Designing a minibinder against a Spo0A homolog

The target comes from a Cellulosilyticum homolog of stage 0 sporulation protein A (Spo0A). Its binding site is a patch of helices and loops where acidic and basic side chains surround a few nonpolar ones. All structures and outcomes here are computed rather than measured, so they may be mistaken.

Target sequence: MIRILLYDEEIEERRQLCKQILKYYEAYKLVVQISEFEDYVSVLDALKKENFELVVIAQDGTFSLEVVDRVRHMKPDIKLLWCSDLDFAIRSYDVQAKYFLKKPISEETLAQALKKCELTS

Starting binder, 88 residues: SKEEKREKKRKRIIRFLKRLKEYVEEQGEDEEYKNIIKIIKELIKFLKNKEKIPEEFLKEFAKKFKEHGFFTPKQLKQFLEAIYEILQ

Predicted complex (target, then binder):
Amino acid sequence: MIRILLYDEEIEERRQLCKQILKYYEAYKLVVQISEFEDYVSVLDALKKENFELVVIAQDGTFSLEVVDRVRHMKPDIKLLWCSDLDFAIRSYDVQAKYFLKKPISEETLAQALKKCELTS
Amino acid sequence: SKEEKREKKRKRIIRFLKRLKEYVEEQGEDEEYKNIIKIIKELIKFLKNKEKIPEEFLKEFAKKFKEHGFFTPKQLKQFLEAIYEILQ
Repeated sequence: MIRILLYDEEIEERRQLCKQILKYYEAYKLVVQISEFEDYVSVLDALKKENFELVVIAQDGTFSLEVVDRVRHMKPDIKLLWCSDLDFAIRSYDVQAKYFLKKPISEETLAQALKKCELTS
Repeated sequence: SKEEKREKKRKRIIRFLKRLKEYVEEQGEDEEYKNIIKIIKELIKFLKNKEKIPEEFLKEFAKKFKEHGFFTPKQLKQFLEAIYEILQ
């Protein structure tokens, strides 16, 4: 079972991302569990208590800089996917994200990002 | 203690503001971005020196950062609340 952390304060967007991620891995017959979070403190608590194969940060605004830096600091080797309304492509290099997606996110661009996360072997 | 928690929060906010300054510097050298960088530097100075921050300055900061989409409305509220708590 593959455990994925998904952080996005916007509930409707987060629900759609969750559905799209599940759809992607269902095609590979992989069992995936996505833990959804809408606030930063809950994300940090989850990272302390549980193991995840992938962390998806889809929080808008510049606060996501703090979020991704903290995630990388806590979990040096965790696979990180970063989605934002702002262009952080250059910054994603500093945190060794597997992929950066500038919003709006399409099914196609999400699939490309998930492919880069290499959870399907 | 209460003072230790306030100091940790102050340091975290300063660290965040420095990262934000670097991000804005990467966006280019137009006059609007230079003005935003000046505002960030001044806010860092207020926080480092433990000075009271003028209300008009915080209004300008909030306006600029909202206009450029650097904060969502919720994040702006939380950031301003964190600044107020540090000044207690």

At the outset, the binder's first helix lays F16 and L20 against target T62, and Y23 against target F88. Binder R19 forms salt bridges with target E66 and D69, and binder E22 and E26 with target R91. In a binder loop, F70 hydrogen-bonds to target T62 and T72 touches target D60, while Q75 in the fourth helix meets target D60 and F63. Each round mutates the best binder so far, the parent sequence, and is judged against it.

1. Does binding survive E26D and G69W intact? It is predicted to, so the parent sequence stays. Aspartate shortens the first-helix acid that pairs with target R91, and tryptophan adds bulk at a loop glycine that only grazes the target. The variant has no reliable pose, so the tie is uncertain evidence of tolerance.

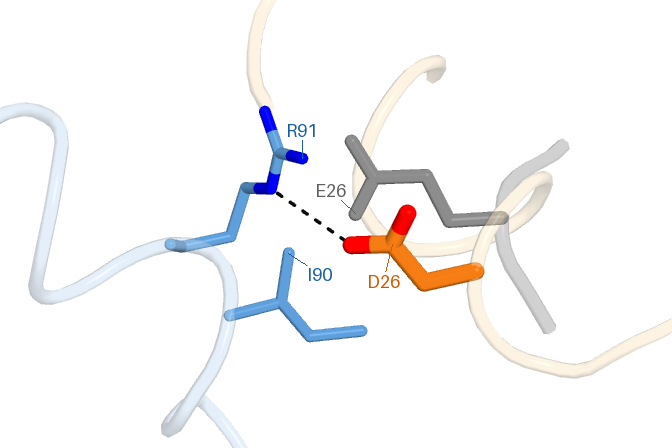
E26D beside target I90 and R91, with the old side chain gray, the new one orange and target residues blue. In every panel, a dashed line is a polar contact in that particular model; the discussion ignores those that don't recur across predictions.

2. Would you keep the Y23G, F70E and F71S variant or drop it? Drop it; predicted binding suffers. In the parent sequence, Y23 rests on target F88, F70 grips target T62, and F71 brushes it. The variant cannot be placed with confidence, but losing three aromatic rings plausibly leaves too little nonpolar surface to bury.

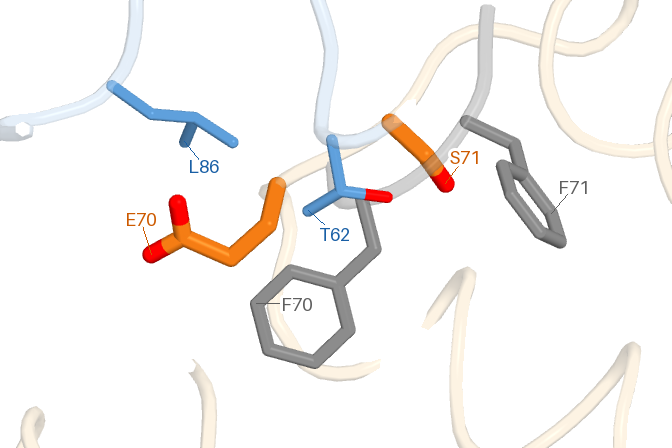
F70E and F71S, laid onto the earlier design's pose, near target T62 and L86.

3. Is the variant with E32D, Q75S and A82M predicted to bind more strongly? Yes, and it becomes the parent sequence. In the fourth helix, S75 gives up glutamine's hydrogen bond to the target D60 backbone but still touches target F63. M82 reaches target F63 and E66, where alanine made no steady contact, and position 32 in the second helix stays out of the interface. Binder F16 also gains target F63, R12 settles against the like-charged target R70, and R19 loses its packing on target D69. Better burial of target F63 may explain the gain, though no single mutation can claim it.

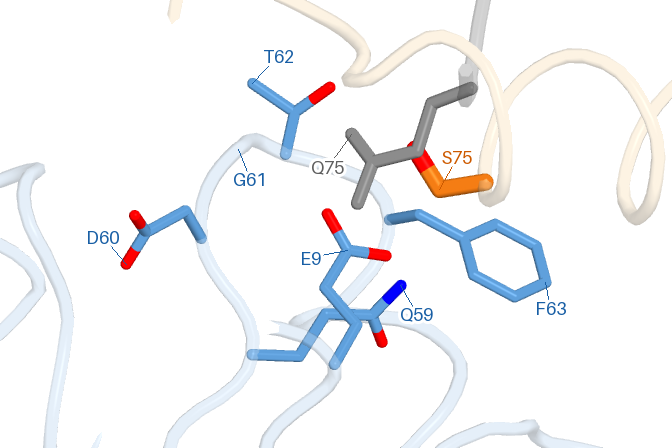
Q75S among target E9, Q59, D60, G61, T62 and F63.

4. Might F16M, R19Q and F70V make this a weaker binder? Yes, a far weaker one by prediction. F16 had spanned target T62, F63, L65 and E66, R19 had paired with target D69, and F70 had held target T62. No trustworthy pose emerges, so we can only infer that removing two rings and a charge disturbs too much.

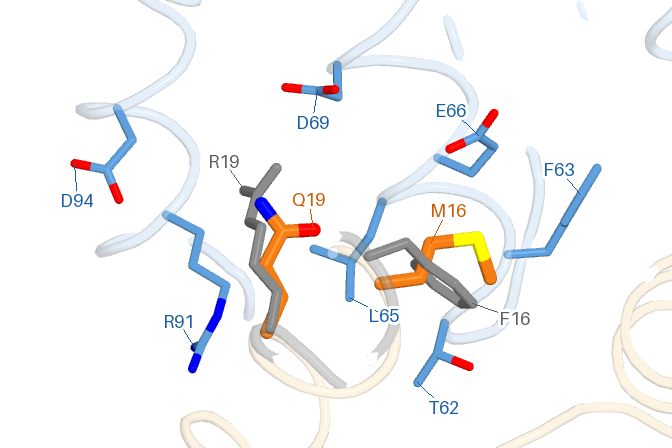
F16M and R19Q facing target T62, F63, L65, E66 and D69.

5. Should we prioritize F16Y with M82I? No; computed binding falls. Y16 keeps phenylalanine's contacts and adds a hydrogen bond to target T62, while the shorter, branched I82 keeps target F63 but loses E66. That lost reach may matter, or the hydroxyl may cost more to strip of water than it repays. An extra hydrogen bond is no guarantee of improvement.

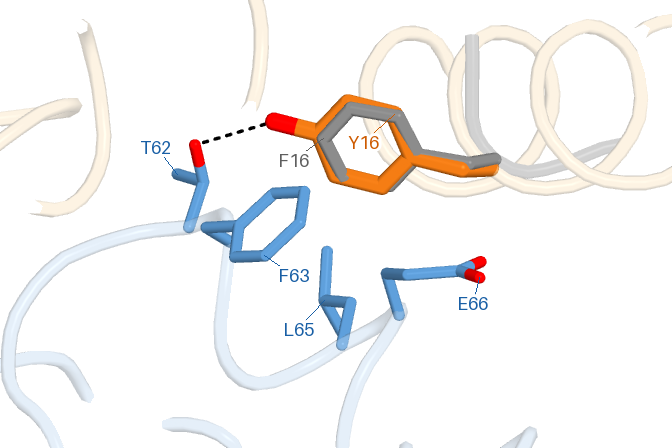
F16Y against target T62, F63, L65 and E66.

6. Is there any binding benefit from R15K and Y23H? None; the pair is a predicted liability. In the first helix, K15 preserves arginine's salt bridge to target D69. Y23 had covered target T62, L86 and F88, but H23 misses L86. The smaller, more polar ring probably suits this nonpolar patch less well, although lysine may share the blame.

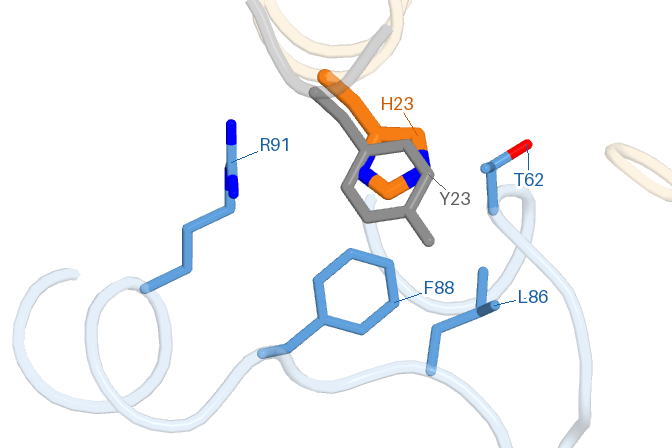
Y23H near target T62, L86, F88 and R91.

7. Does binding come through R12E, F16W and E22L intact? No, it is predicted to weaken greatly. R12 had lain against target R70, F16 had sat at the center of the site, and E22 had only skimmed target R91. The new pose is too uncertain to read. Glutamate might attract target R70 but also approaches acidic E66 and D69, and tryptophan may be too bulky.

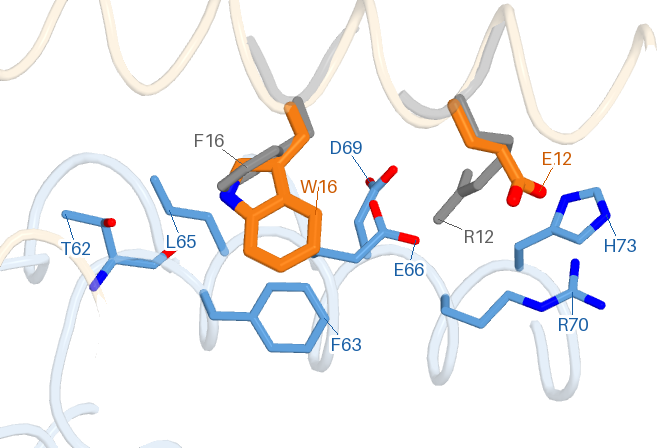
F16W and R12E, laid onto the earlier design's pose, near target F63, E66, D69 and R70.

8. Would you keep or drop E26Q, Q78L and E81K? Either way; predicted binding hardly shifts, and the parent sequence stays. Q26 loses the salt bridge to target R91. In the fourth helix, L78 touches target Y40 and F63 as glutamine did, and position 81 still has no steady partner. Binder K74 also loses its hydrogen bond to the target E38 backbone, and F79 its contact with target F63. These interactions seem dispensable here, unless leucine compensates.

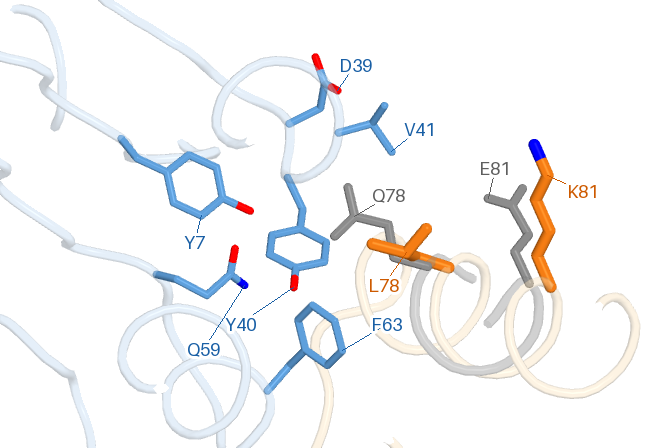
Q78L and E81K near target D39, Y40, V41 and F63.

9. Is the R12K and R19Y variant expected to bind more strongly? No, it appears to bind far more weakly. Lysine keeps the charge at position 12 but lacks the flat guanidinium group that lay against target R70, and tyrosine cannot reproduce R19's salt bridge to target D69. With no dependable pose, we cannot tell whether lost contacts or the rigid new ring are responsible.

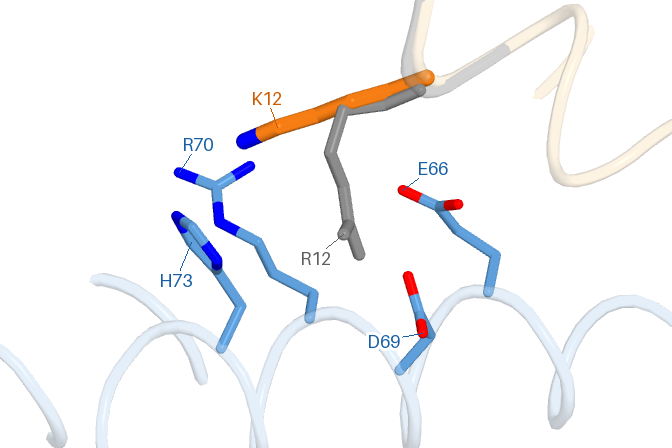
R12K beside target E66, D69, R70 and H73.

10. Could you tell me whether F16A and Y23R weaken the binder? They do, severely, in the prediction. Alanine removes the ring that lay across target T62, F63, L65 and E66, and arginine puts a charge where tyrosine met target L86 and F88. The variant finds no convincing pose, as might follow from losing two nonpolar anchors.

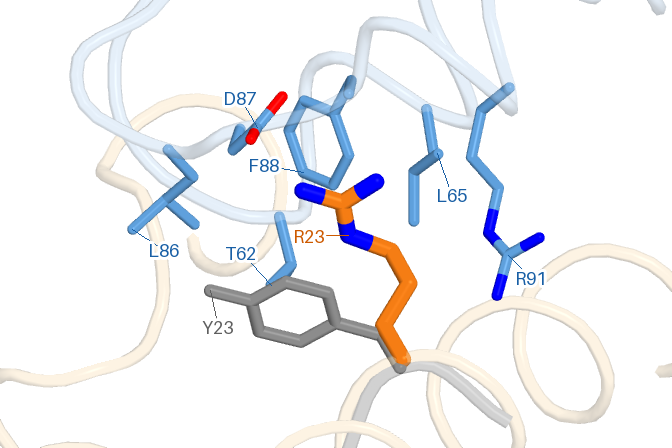
Y23R, laid onto the earlier design's pose, near target T62, L86, F88 and R91.

11. Should R19M with Y23F be a priority for making? Yes; predicted binding rises greatly, and this becomes the parent sequence. M19 trades the salt bridge to target D69 for packing on L65 and D69. F23 keeps tyrosine's contacts with target T62, L86 and F88, without the hydroxyl. Elsewhere, binder Q78 switches from packing on target Y40 to hydrogen-bonding with its backbone. Together the two mutations plausibly make a more continuous nonpolar face that sheds water easily, but their shares are unknown.

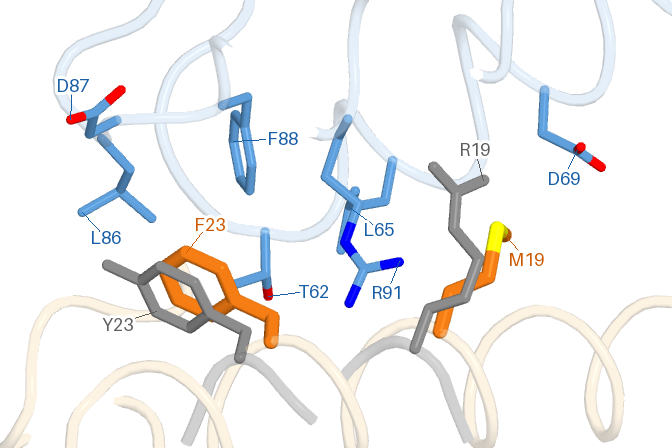
Y23F and R19M against target T62, L65, D69, L86 and F88.

12. Do F70E, K74R and S75I bring any benefit? None; they are a large predicted liability. F70 had packed on target T62 and bonded to it through the backbone, K74 had engaged target E9 and E38, and S75 had touched target F63. The variant's placement is unreliable. Glutamate may be unwelcome so near target D60, and isoleucine may crowd a space that serine fits.

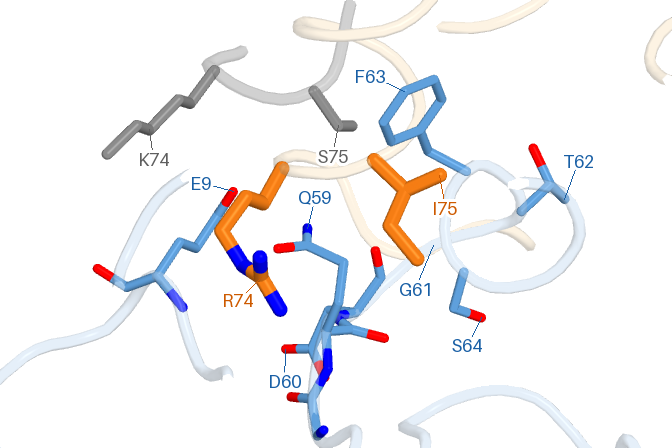
K74R and S75I, laid onto the earlier design's pose, near target E9, D60, T62 and F63.

13. Does binding survive R12Y, M19L and E26I? It is predicted to weaken sharply. R12 by now forms salt bridges with target E66 and D69; Y12 loses both, though it touches R70 and hydrogen-bonds to H73. L19 keeps target D69 but exchanges L65 for R91. I26 makes no steady contact, binder E22 also loses its bridge to target R91, and Q78 loses its bond to target Y40. Giving up so many charge pairs along with the L65 contact probably outweighs the gains.

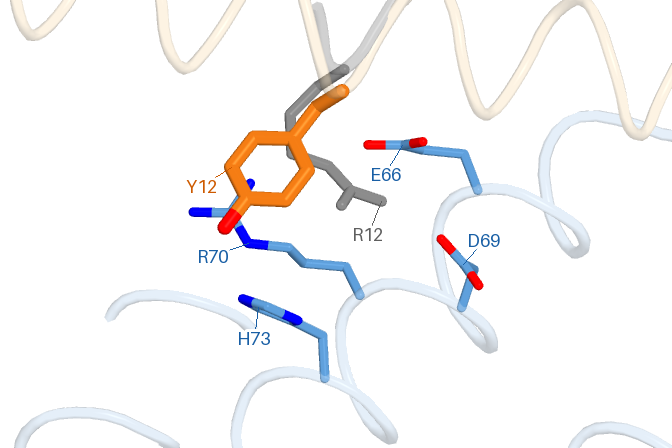
R12Y beside target E66, D69, R70 and H73.

14. Would you keep F16Y, F23Y and F71W? Drop them; modelled binding suffers badly. Each new ring keeps its predecessor's partners, including target F63 for W71. Binder F79 loses target F63, and Q78 goes back to packing on target Y40, but these shifts hardly explain so large a fall. Burying two hydroxyls and a larger ring may carry the cost.

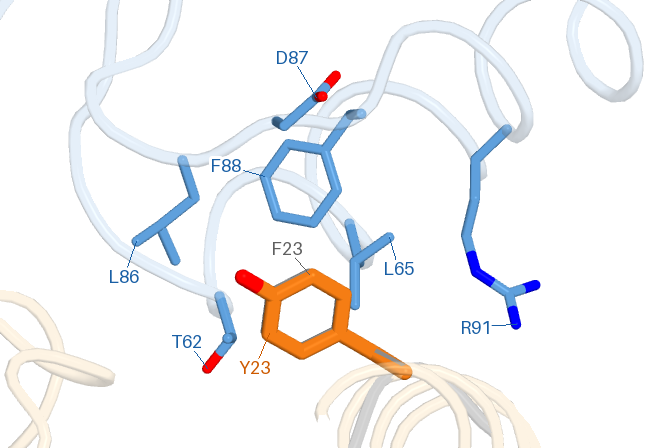
F23Y against target T62, L65, L86 and F88.

15. Is the K74R and Q78L variant predicted to bind more strongly? No, it appears comparable, and the parent sequence stays. R74 keeps the salt bridge to target E38 and the contact with E9, but loses the bond to the E38 backbone. L78 replaces the hydrogen bond to target Y40 with packing and still touches F63, which binder F79 loses. This edge seems to accept either kind of contact.

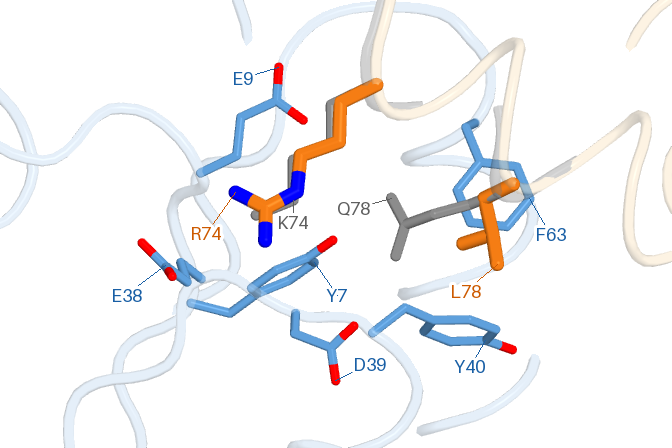
Q78L and K74R near target E9, E38, Y40 and F63.

16. Might R15K, F16L and E22N give a weaker binder? Yes, much weaker by prediction. K15 keeps the bridge to target D69 but no longer packs on it. L16 retains only target E66, losing T62, F63 and L65. N22 gives up the bridge to target R91, and binder Q78 its bond to target Y40. The retreat at position 16 is a likely cause, suggesting that being nonpolar is not enough without the ring's shape.

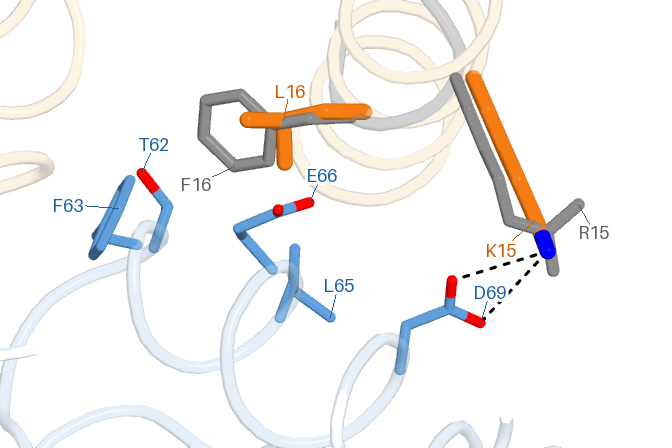
F16L and R15K facing target T62, F63, L65, E66 and D69.

17. Should we prioritize E22Y, F23I and M82Y? No; expected binding falls steeply. The mutations remove an acid paired with target R91, the ring on target T62, L86 and F88, and the flexible chain on target F63. No credible pose remains to show which loss matters most.

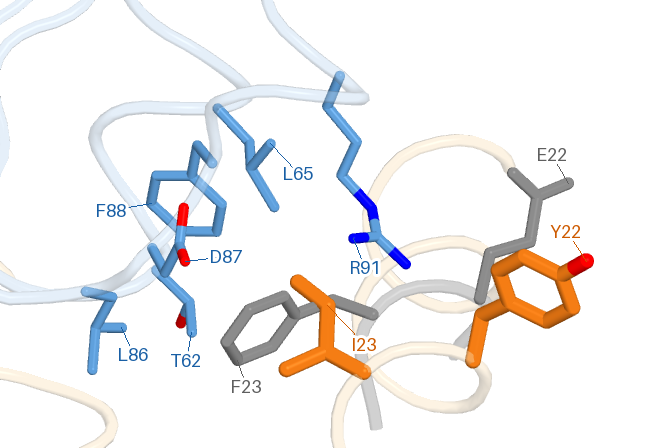
F23I and E22Y near target T62, L86, F88 and R91.

18. Is anything gained from E22D, F23V and E26K? No, they are a heavy predicted liability. D22 still pairs with target R91, but K26 turns a salt bridge into a close approach of two positive charges. V23 reaches only target F88, losing T62 and L86. Repulsion and an underfilled patch could both contribute.

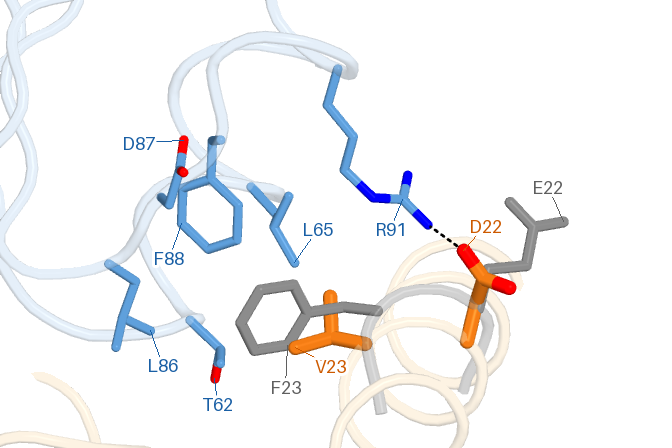
F23V and E22D near target T62, L86, F88 and R91.

The best design overall comes from round 11 and carries R19M, Y23F, E32D, Q75S and A82M. It is predicted to bind far better than the start, with a confidently modelled interface.

Final binder: SKEEKREKKRKRIIRFLKMLKEFVEEQGEDEDYKNIIKIIKELIKFLKNKEKIPEEFLKEFAKKFKEHGFFTPKSLKQFLEMIYEILQ

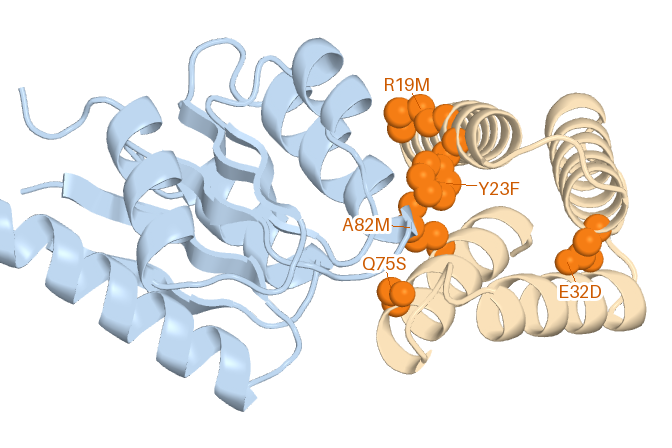
The final complex, with the target pale blue, the binder pale orange and side chains that differ from the start as orange spheres.

What does this target want? Every round changes several residues, so preferences at single positions are inferences. The predictions favor a nonpolar center over target T62, F63, L65, L86 and F88, with phenylalanine at binder positions 16 and 23, flexible methionine at 19, and L20 alongside. They favor F70 holding target T62 by packing and backbone hydrogen bonds, and F71, a small S75, F79 and a long M82 gathered around target F63.

Around that center, the predictions favor arginines at binder positions 12 and 15 facing target E66 and D69, glutamates at 22 and 26 facing target R91, and a positive side chain at 74 facing target E38. Position 78 accepts glutamine or leucine, and the acid at 26 appears expendable in at least one setting. They disfavor shrinking the central rings, adding hydroxyls or charges to them, removing several salt bridges at once, and placing a positive charge beside target R91.